# Designing a minibinder for ArsR

The target is the regulatory protein ArsR from Thermodesulfobium.

Target sequence: MNLDQIIKISNALANDSRFKILQSISSNPKISCTEVIKALDITQPAVSHHLKILNDAGLIEINRKGQYGLCSLNNAVLEDYLKSIQKIFLKK

Starting binder: SSPEELAEEALREAKRAAKELGPEEALEDMLFSFWLAGEDEAMEAFLEKARESPDFSEEEVERGVEAYEEEIRDLERRN

The predicted pose of the binder on its target:
């Protein structure tokens, strides 16, 4: 994973609401994006904004299935990020 | 909640969000949230209210819609 992508993911994680969103998605694979929006005590456009940031960083996928958007964690991207951090800062 | 009621609450929320994000991004984000929820009727009612509101110019609404449409196209390309 190149440095630009590492920084983009790091920026995406550096927010309380985005971290909580990611935890919710991780705990409930294929959670509807509506359920994520309702779980947070912030405005709908604020949650929507955060989902776009997470998606743009590649940390989540948003797929429309029928009528509703579904949010899922991109495990491969997260794993590559973690390996890159280990390689740069830790001896593993 | 009816489409009209959802649109009224959405307008209040978009006005609040516009103070931090600017009006175009607040409109785009609200439209995206309606898309995620499959609330097409509420989205249309919201746009009608936004066009009538003194808080959003016609140009701001147009640019917000264009940004929303571009985001949807980007998501569809990934699928």
């Amino acid at each position: 994973m190149n440095l630009d992508q590492i920084i983009k993911i790091s920026n995406a994680l550096a927010n309380d609401s985005r971290f909580k969103i990611l935890q919710s998605i991780s705990s409930n694979p294929k959670i509807s994006c509506t359920e994520v929006i309702k779980a947070l005590d912030i405005t709908q456009p604020a949650v929507s904004h955060h989902l776009k940031i997470l998606n743009d960083a590649g940390l989540i996928e948003i797929n429309r299935k029928g009528q509703y958007g579904l949010c899922s964690l991109n495990n491969a991207v997260l794993e590559d990020y973690l390996k890159s951090i280990q390689k740069i800062f830790l001896k593993k | 909640s009816s489409p009209e009621e959802l649109a009224e609450e959405a307008l209040r929320e978009a006005k609040r969000a516009a103070k931090e994000l600017g009006p175009e991004e607040a409109l785009e984000d609200m439209l995206f949230s309606f898309w995620l929820a499959g609330e097409d009727e509420a989205m249309e009612a919201f746009l009608e209210k936004a066009r009538e509101s003194p808080d959003f110019s016609e140009e701001e609404v147009e640019r917000g819609v264009e940004a929303y449409e571009e985001e949807i196209r980007d998501l569809e390309r990934r699928n």

All structures and outcomes here are computed, not measured, with each effect inferred by comparing predicted interfaces.

## Variant 1

Do D to M at position 29 and L to F at position 75 favour or disfavour binding?

Result: They are predicted to disfavour it. Binder D29 loses its modelled place against target P45, S48, H49 and K52, as the variant has no reliable docking position. Neither substitution can be blamed alone, and the start remains the working design.

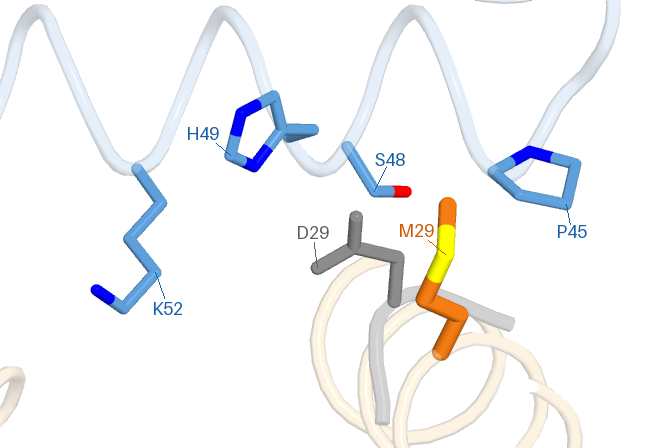
D to M at position 29 beside target P45, S48, H49 and K52, with the old side chain gray, the new orange and target residues blue. Dashes in these pictures mark polar contacts in a single prediction; some don't hold up in repeat predictions, and the text doesn't count them.

## Variant 2

Are D to S at position 29 and M to P at position 30 likely to hurt the interaction?

Result: Yes, they are predicted to hurt it. Both original residues rest on target P45, but the variant cannot be placed with confidence. Proline may disrupt the binder's second helix.

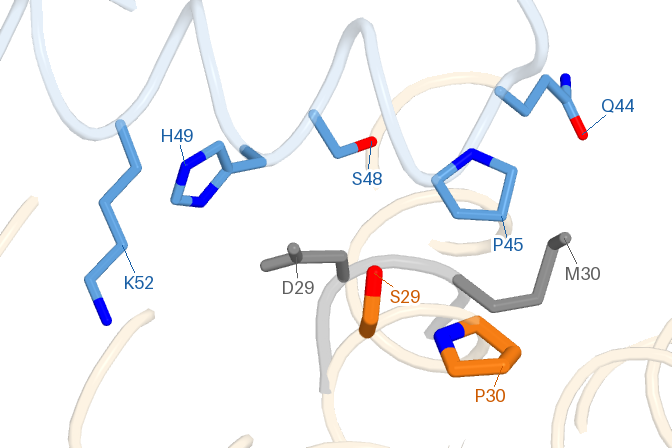
D to S at position 29 and M to P at position 30, near target P45 and H49.

## Variant 3

With L to Q at position 21, does the binder hold on any differently?

Result: Not really, in the prediction. Binder L21 has no lasting target contact, and glutamine only grazes target H49. Binder E13 loses its hydrogen bond to the target's Q44 backbone, at little apparent cost.

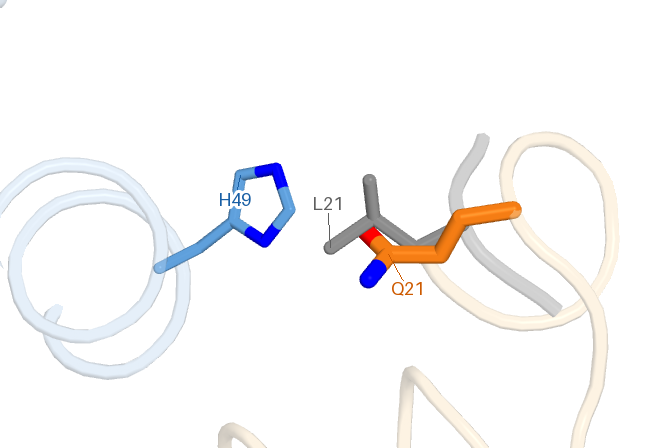
L to Q at position 21, near target H49.

## Variant 4

Does L to V at position 21 make a better or a worse binder?

Result: Neither; predicted binding stays comparable. Valine also makes no lasting contact, suggesting that this first-helix position matters little at this stage. The start remains the working design.

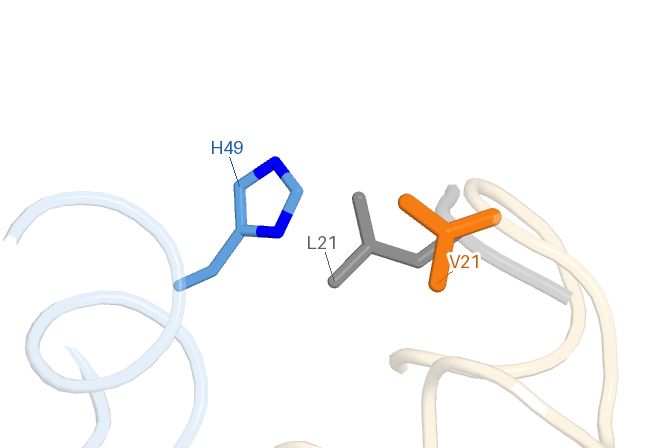
L to V at position 21, near target H49.

## Variant 5

Do D to M at position 29 and E to L at position 71 help or harm binding?

Result: They help greatly in the prediction, and this becomes the working design. Binder M29 gives up aspartate's hydrogen bond to target H49 and salt bridge to K52, but lies against P45, H49 and K52. Binder L71, in the fourth helix, packs on K52 as glutamate did.

Nonpolar side chains may suit these rings and lysine's hydrocarbon stem, sparing the cost of burying charges. Methionine also appears in variant 1, however, so any benefit depends on context.

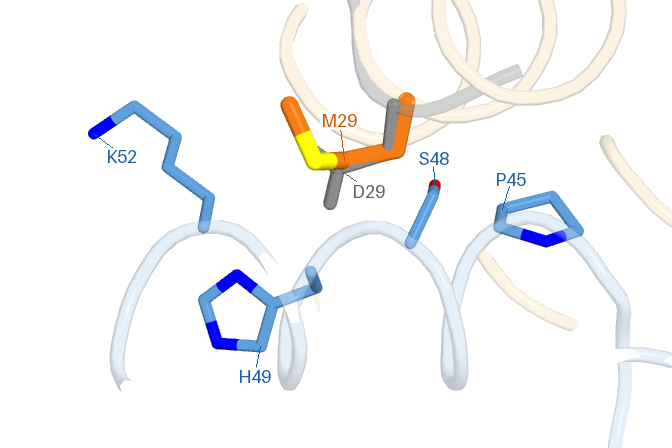
D to M at position 29, beside target P45, S48, H49 and K52.

## Variant 6

Would a variant with E to D at position 25 and A to D at position 26 outcompete the working design?

Result: No, it is predicted to lose badly. Binder E25 hydrogen-bonds to target H49, which the shorter aspartate seems unable to reach. Binder D26 only brushes target P45, as alanine did, and may bring an unwelcome charge.

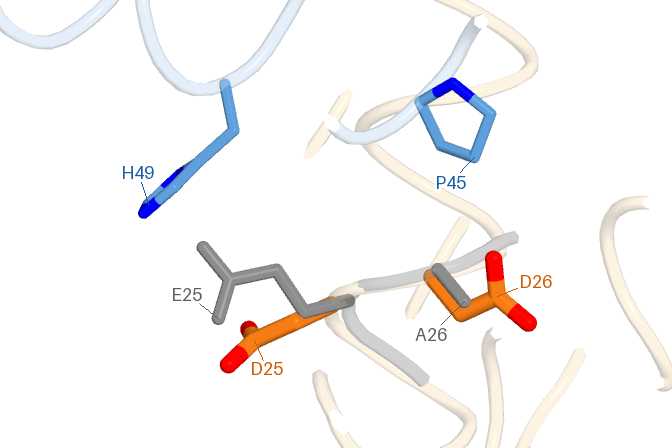
E to D at position 25 and A to D at position 26, near target P45 and H49.

## Variant 7

Do R to S at position 16 and L to F at position 75 favour or disfavour binding?

Result: They are predicted to favour it, and both enter the working design. Binder position 16 hardly meets target T43 either way. Binder F75 settles against target N55 and I62, where leucine only skimmed N55. Binder E13 and S33 also gain hydrogen bonds to target Q44, so the ring cannot take sole credit.

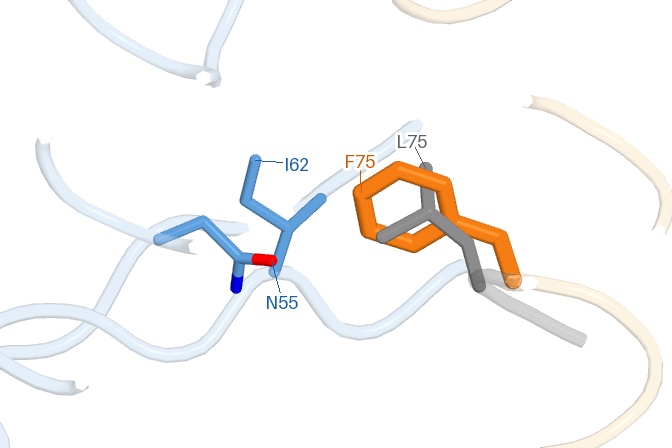
L to F at position 75, beside target N55 and I62.

## Variant 8

Is S to T at position 33 likely to hurt the interaction?

Result: No, it is predicted to help, and it joins the working design. Binder S33 hydrogen-bonds to target Q44. Threonine bonds to both the Q44 backbone and target S48, and also packs against Q44. Its extra methyl group plausibly fills space and orients the hydroxyl.

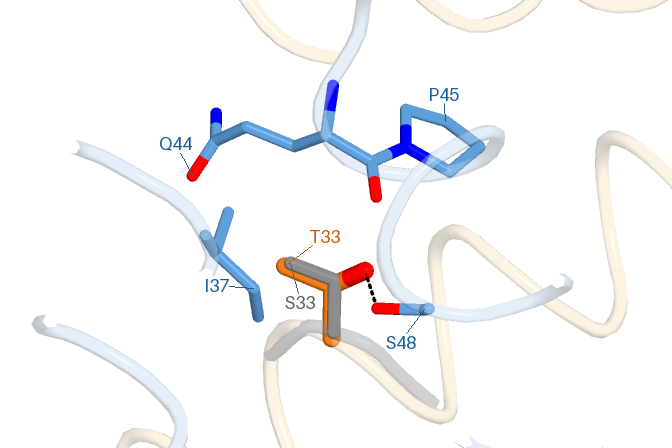
S to T at position 33, beside target Q44, P45 and S48.

## Variant 9

With F to L at position 32 and A to L at position 37, does the binder hold on any differently?

Result: Yes, its predicted hold weakens. Both original residues scarcely reach the target, whereas binder L32 meets target S48 and binder L37 meets target T34 and I37. Binder E13 loses a hydrogen bond to target Q44, which may offset the added packing.

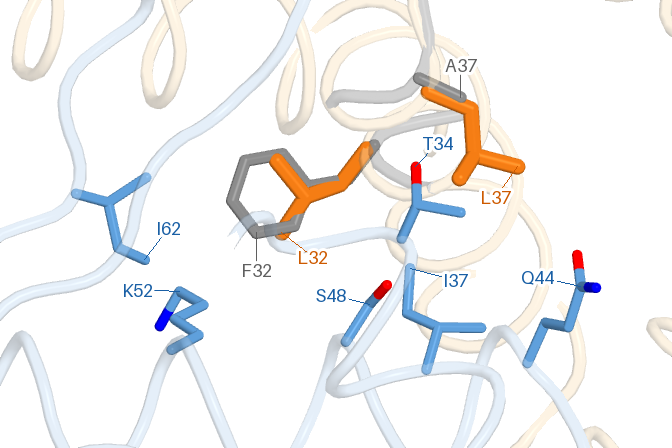
F to L at position 32 and A to L at position 37, near target T34, I37 and S48.

## Variant 10

Do L to F at position 21 and F to I at position 75 make a better or a worse binder?

Result: A worse one, as modelled. Binder L21 now rests on target H49, and phenylalanine adds A46. Binder I75 keeps target I62 but leaves N55, which also loses its hydrogen bond from binder R78. Those losses may outweigh the gain.

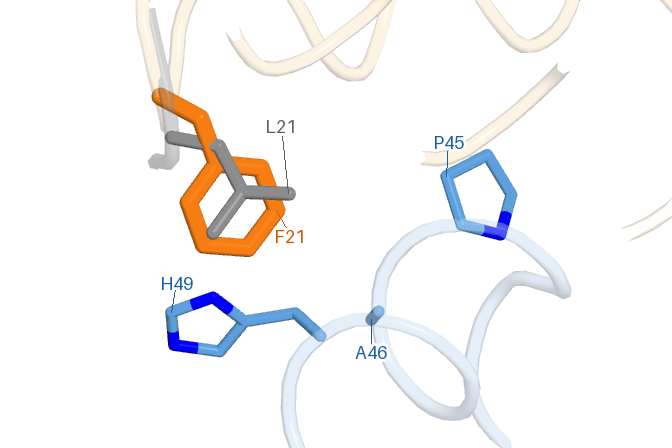
L to F at position 21, beside target A46 and H49.

## Variant 11

Do F to L at position 75 and N to Q at position 79 help or harm binding?

Result: Neither, in the prediction, and the working design stands. Binder L75 gives up the packing on target N55 and I62, while binder Q79, like asparagine, makes only glancing contact around target N63. The ring at 75 therefore seems dispensable in this pairing.

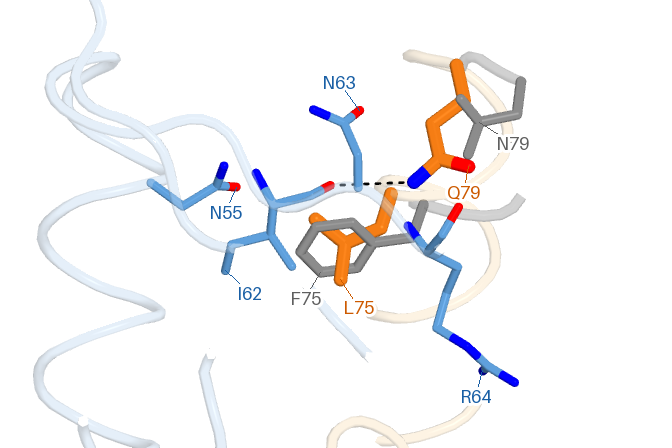
F to L at position 75 and N to Q at position 79, near target N55, I62 and N63.

## Variant 12

Would a variant with L to I at position 36 and L to V at position 71 outcompete the working design?

Result: No, it is expected to lose by far. Binder L36 packs on target C33 and bonds backbone to backbone with G69, while binder L71 covers target K52. The variant has no dependable bound arrangement. Both replacements branch close to the backbone, which may suit these helices poorly.

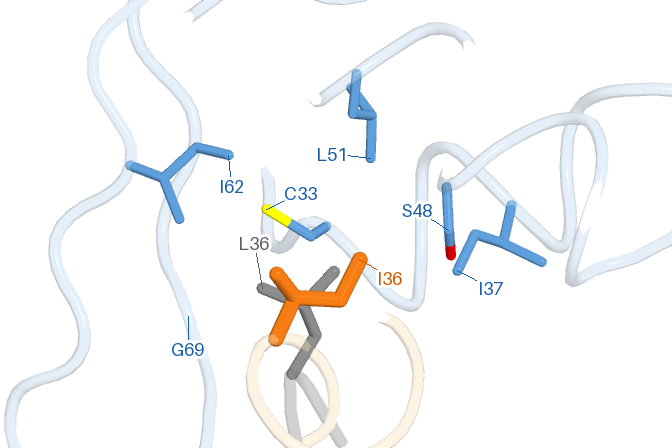
L to I at position 36, near target C33, I37 and G69.

## Variant 13

Do E to D at position 25 and T to Y at position 33 favour or disfavour binding?

Result: They strongly disfavour predicted binding. Binder D25 again misses target H49. Binder Y33 reaches target T34 and I37 and bonds to Q44, but loses threonine's bonds to S48 and the Q44 backbone. The ring may be too bulky, though either substitution could be responsible.

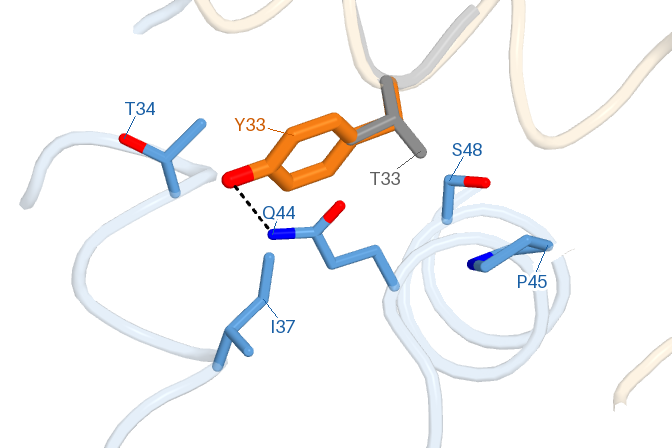
T to Y at position 33, near target T34, I37, Q44 and S48.

## Variant 14

Are W to F at position 35 and L to F at position 71 likely to hurt the interaction?

Result: Yes, the prediction is worse. Binder positions 35 and 71 keep their respective target partners, R64 and K52, though binder F75 leaves target N55. These contacts do not clearly explain the decline.

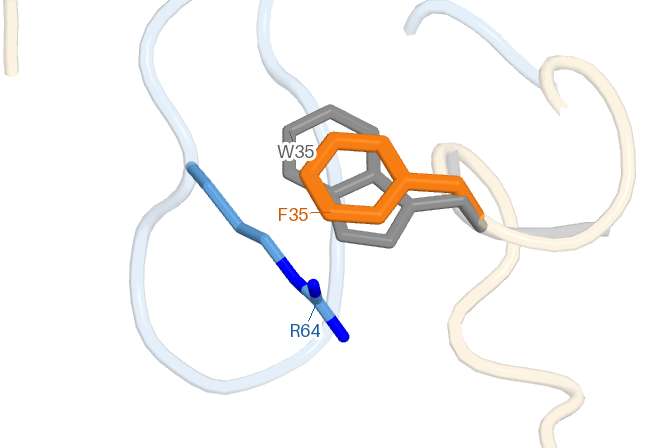
W to F at position 35, beside target R64.

## Variant 15

With L to N at position 21 and M to D at position 29, does the binder hold on any differently?

Result: Yes, its modelled grip loosens. Binder D29 regains its hydrogen bond to target H49 and salt bridge to K52, but lacks methionine's packing on S48 and K52. Binder N21 largely withdraws from H49. Nonpolar cover seems more valuable here than those polar bonds.

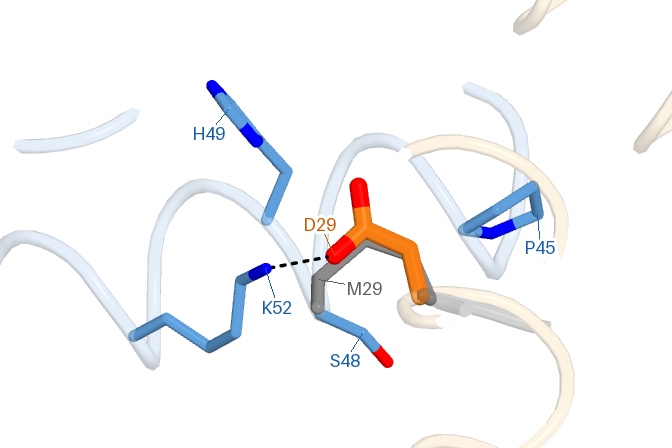
M to D at position 29, beside target P45, S48, H49 and K52.

## Variant 16

Do E to R at position 25 and L to A at position 71 make a better or a worse binder?

Result: A much worse one, by prediction. Binder R25 loses the hydrogen bond to target H49 and may be repelled by nearby K52, which the small binder A71 hardly reaches. A new salt bridge from binder R78 to target D56 does not compensate.

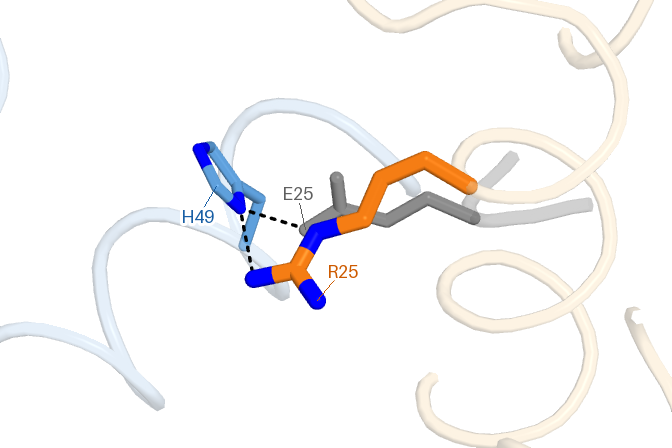
E to R at position 25, near target H49.

## Variant 17

Do E to S at position 13 and L to R at position 36 help or harm binding?

Result: They harm predicted binding severely. Binder S13 touches target P45 but loses glutamate's hydrogen bonds to Q44. Binder R36 keeps target C33 and G69 and adds a bond to S48, yet may bury a charge among nonpolar residues. Binder G38 also loses its backbone bond to target Q67.

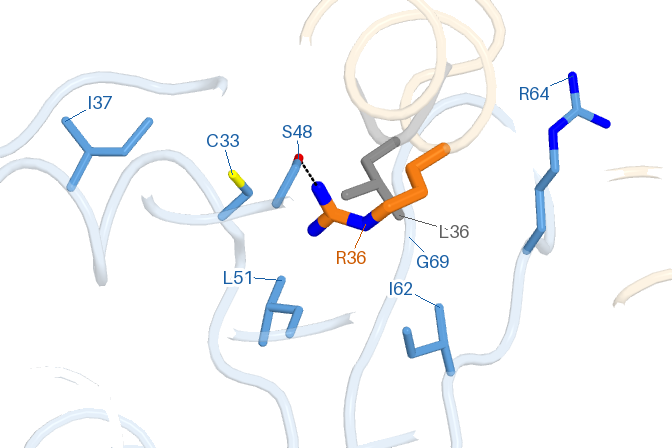
L to R at position 36, near target C33, S48 and G69.

## Variant 18

Would a variant with E to Y at position 28 outcompete the working design?

Result: No, it is predicted to lose. Binder Y28 lies against target K52, which glutamate only brushes. Extra contact does not explain a decline, but removing a negative charge near lysine might.

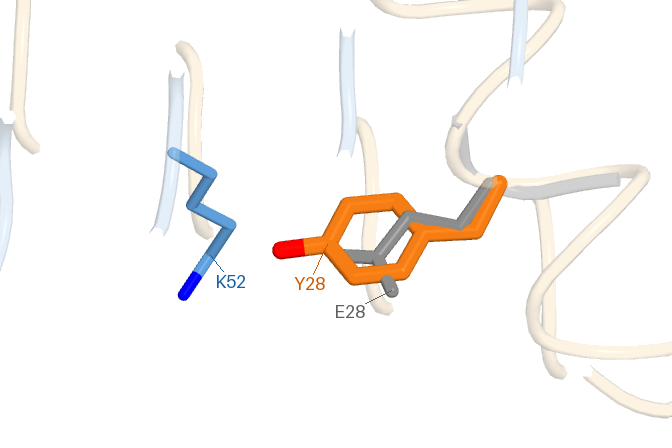
E to Y at position 28, beside target K52.

## Variant 19

Do M to N at position 29 and A to F at position 37 favour or disfavour binding?

Result: They are predicted to disfavour it heavily. Binder N29 hydrogen-bonds to target S48 and the P45 backbone but abandons K52. Binder F37 presses against target C33, T34, I37 and Q44, while binder E13 loses its hold on Q44, perhaps displaced by the added bulk.

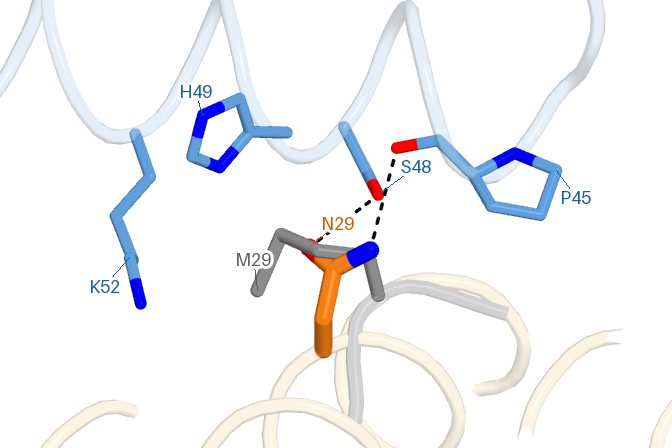
M to N at position 29, near target P45, S48, H49 and K52.

## What the predictions favour

The best design is variant 8, predicted to bind far better than the start. It carries R to S at position 16, D to M at position 29, S to T at position 33, E to L at position 71 and L to F at position 75.

Final binder: SSPEELAEEALREAKSAAKELGPEEALEMMLFTFWLAGEDEAMEAFLEKARESPDFSEEEVERGVEAYEELIRDFERRN

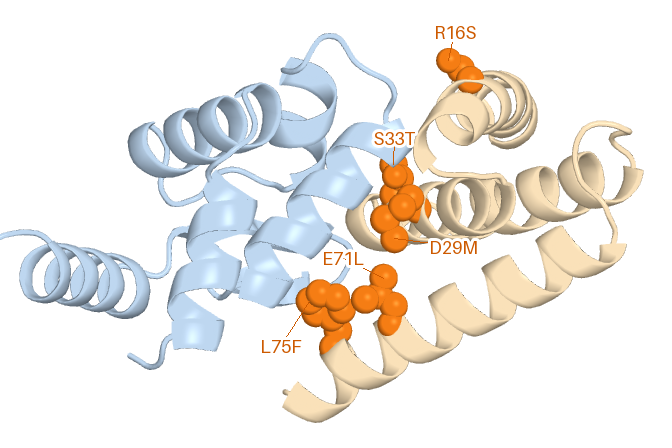
The final complex, with the target pale blue, the binder pale orange and side chains that differ from the start as orange spheres.

The predictions favour nonpolar cover over target P45, H49 and K52, supplied by binder M29 together with L71. Around it, they favour well-placed hydrogen bonds: a small hydroxyl-bearing threonine at binder position 33 for target Q44 and S48, and long glutamates at 13 and 25 for target Q44 and H49. The modelled interface also keeps binder L36 on target C33 and W35 on target R64. Binder F75 packs on target N55 and I62, though leucine may serve.

The predictions discourage tyrosine at binder positions 28 and 33, bulk at 37, polar residues at 29, proline at 30 and replacement of E25, L36 or L71. Most of this evidence comes from paired substitutions; only the gain from T33 and the loss from Y28 are isolated effects.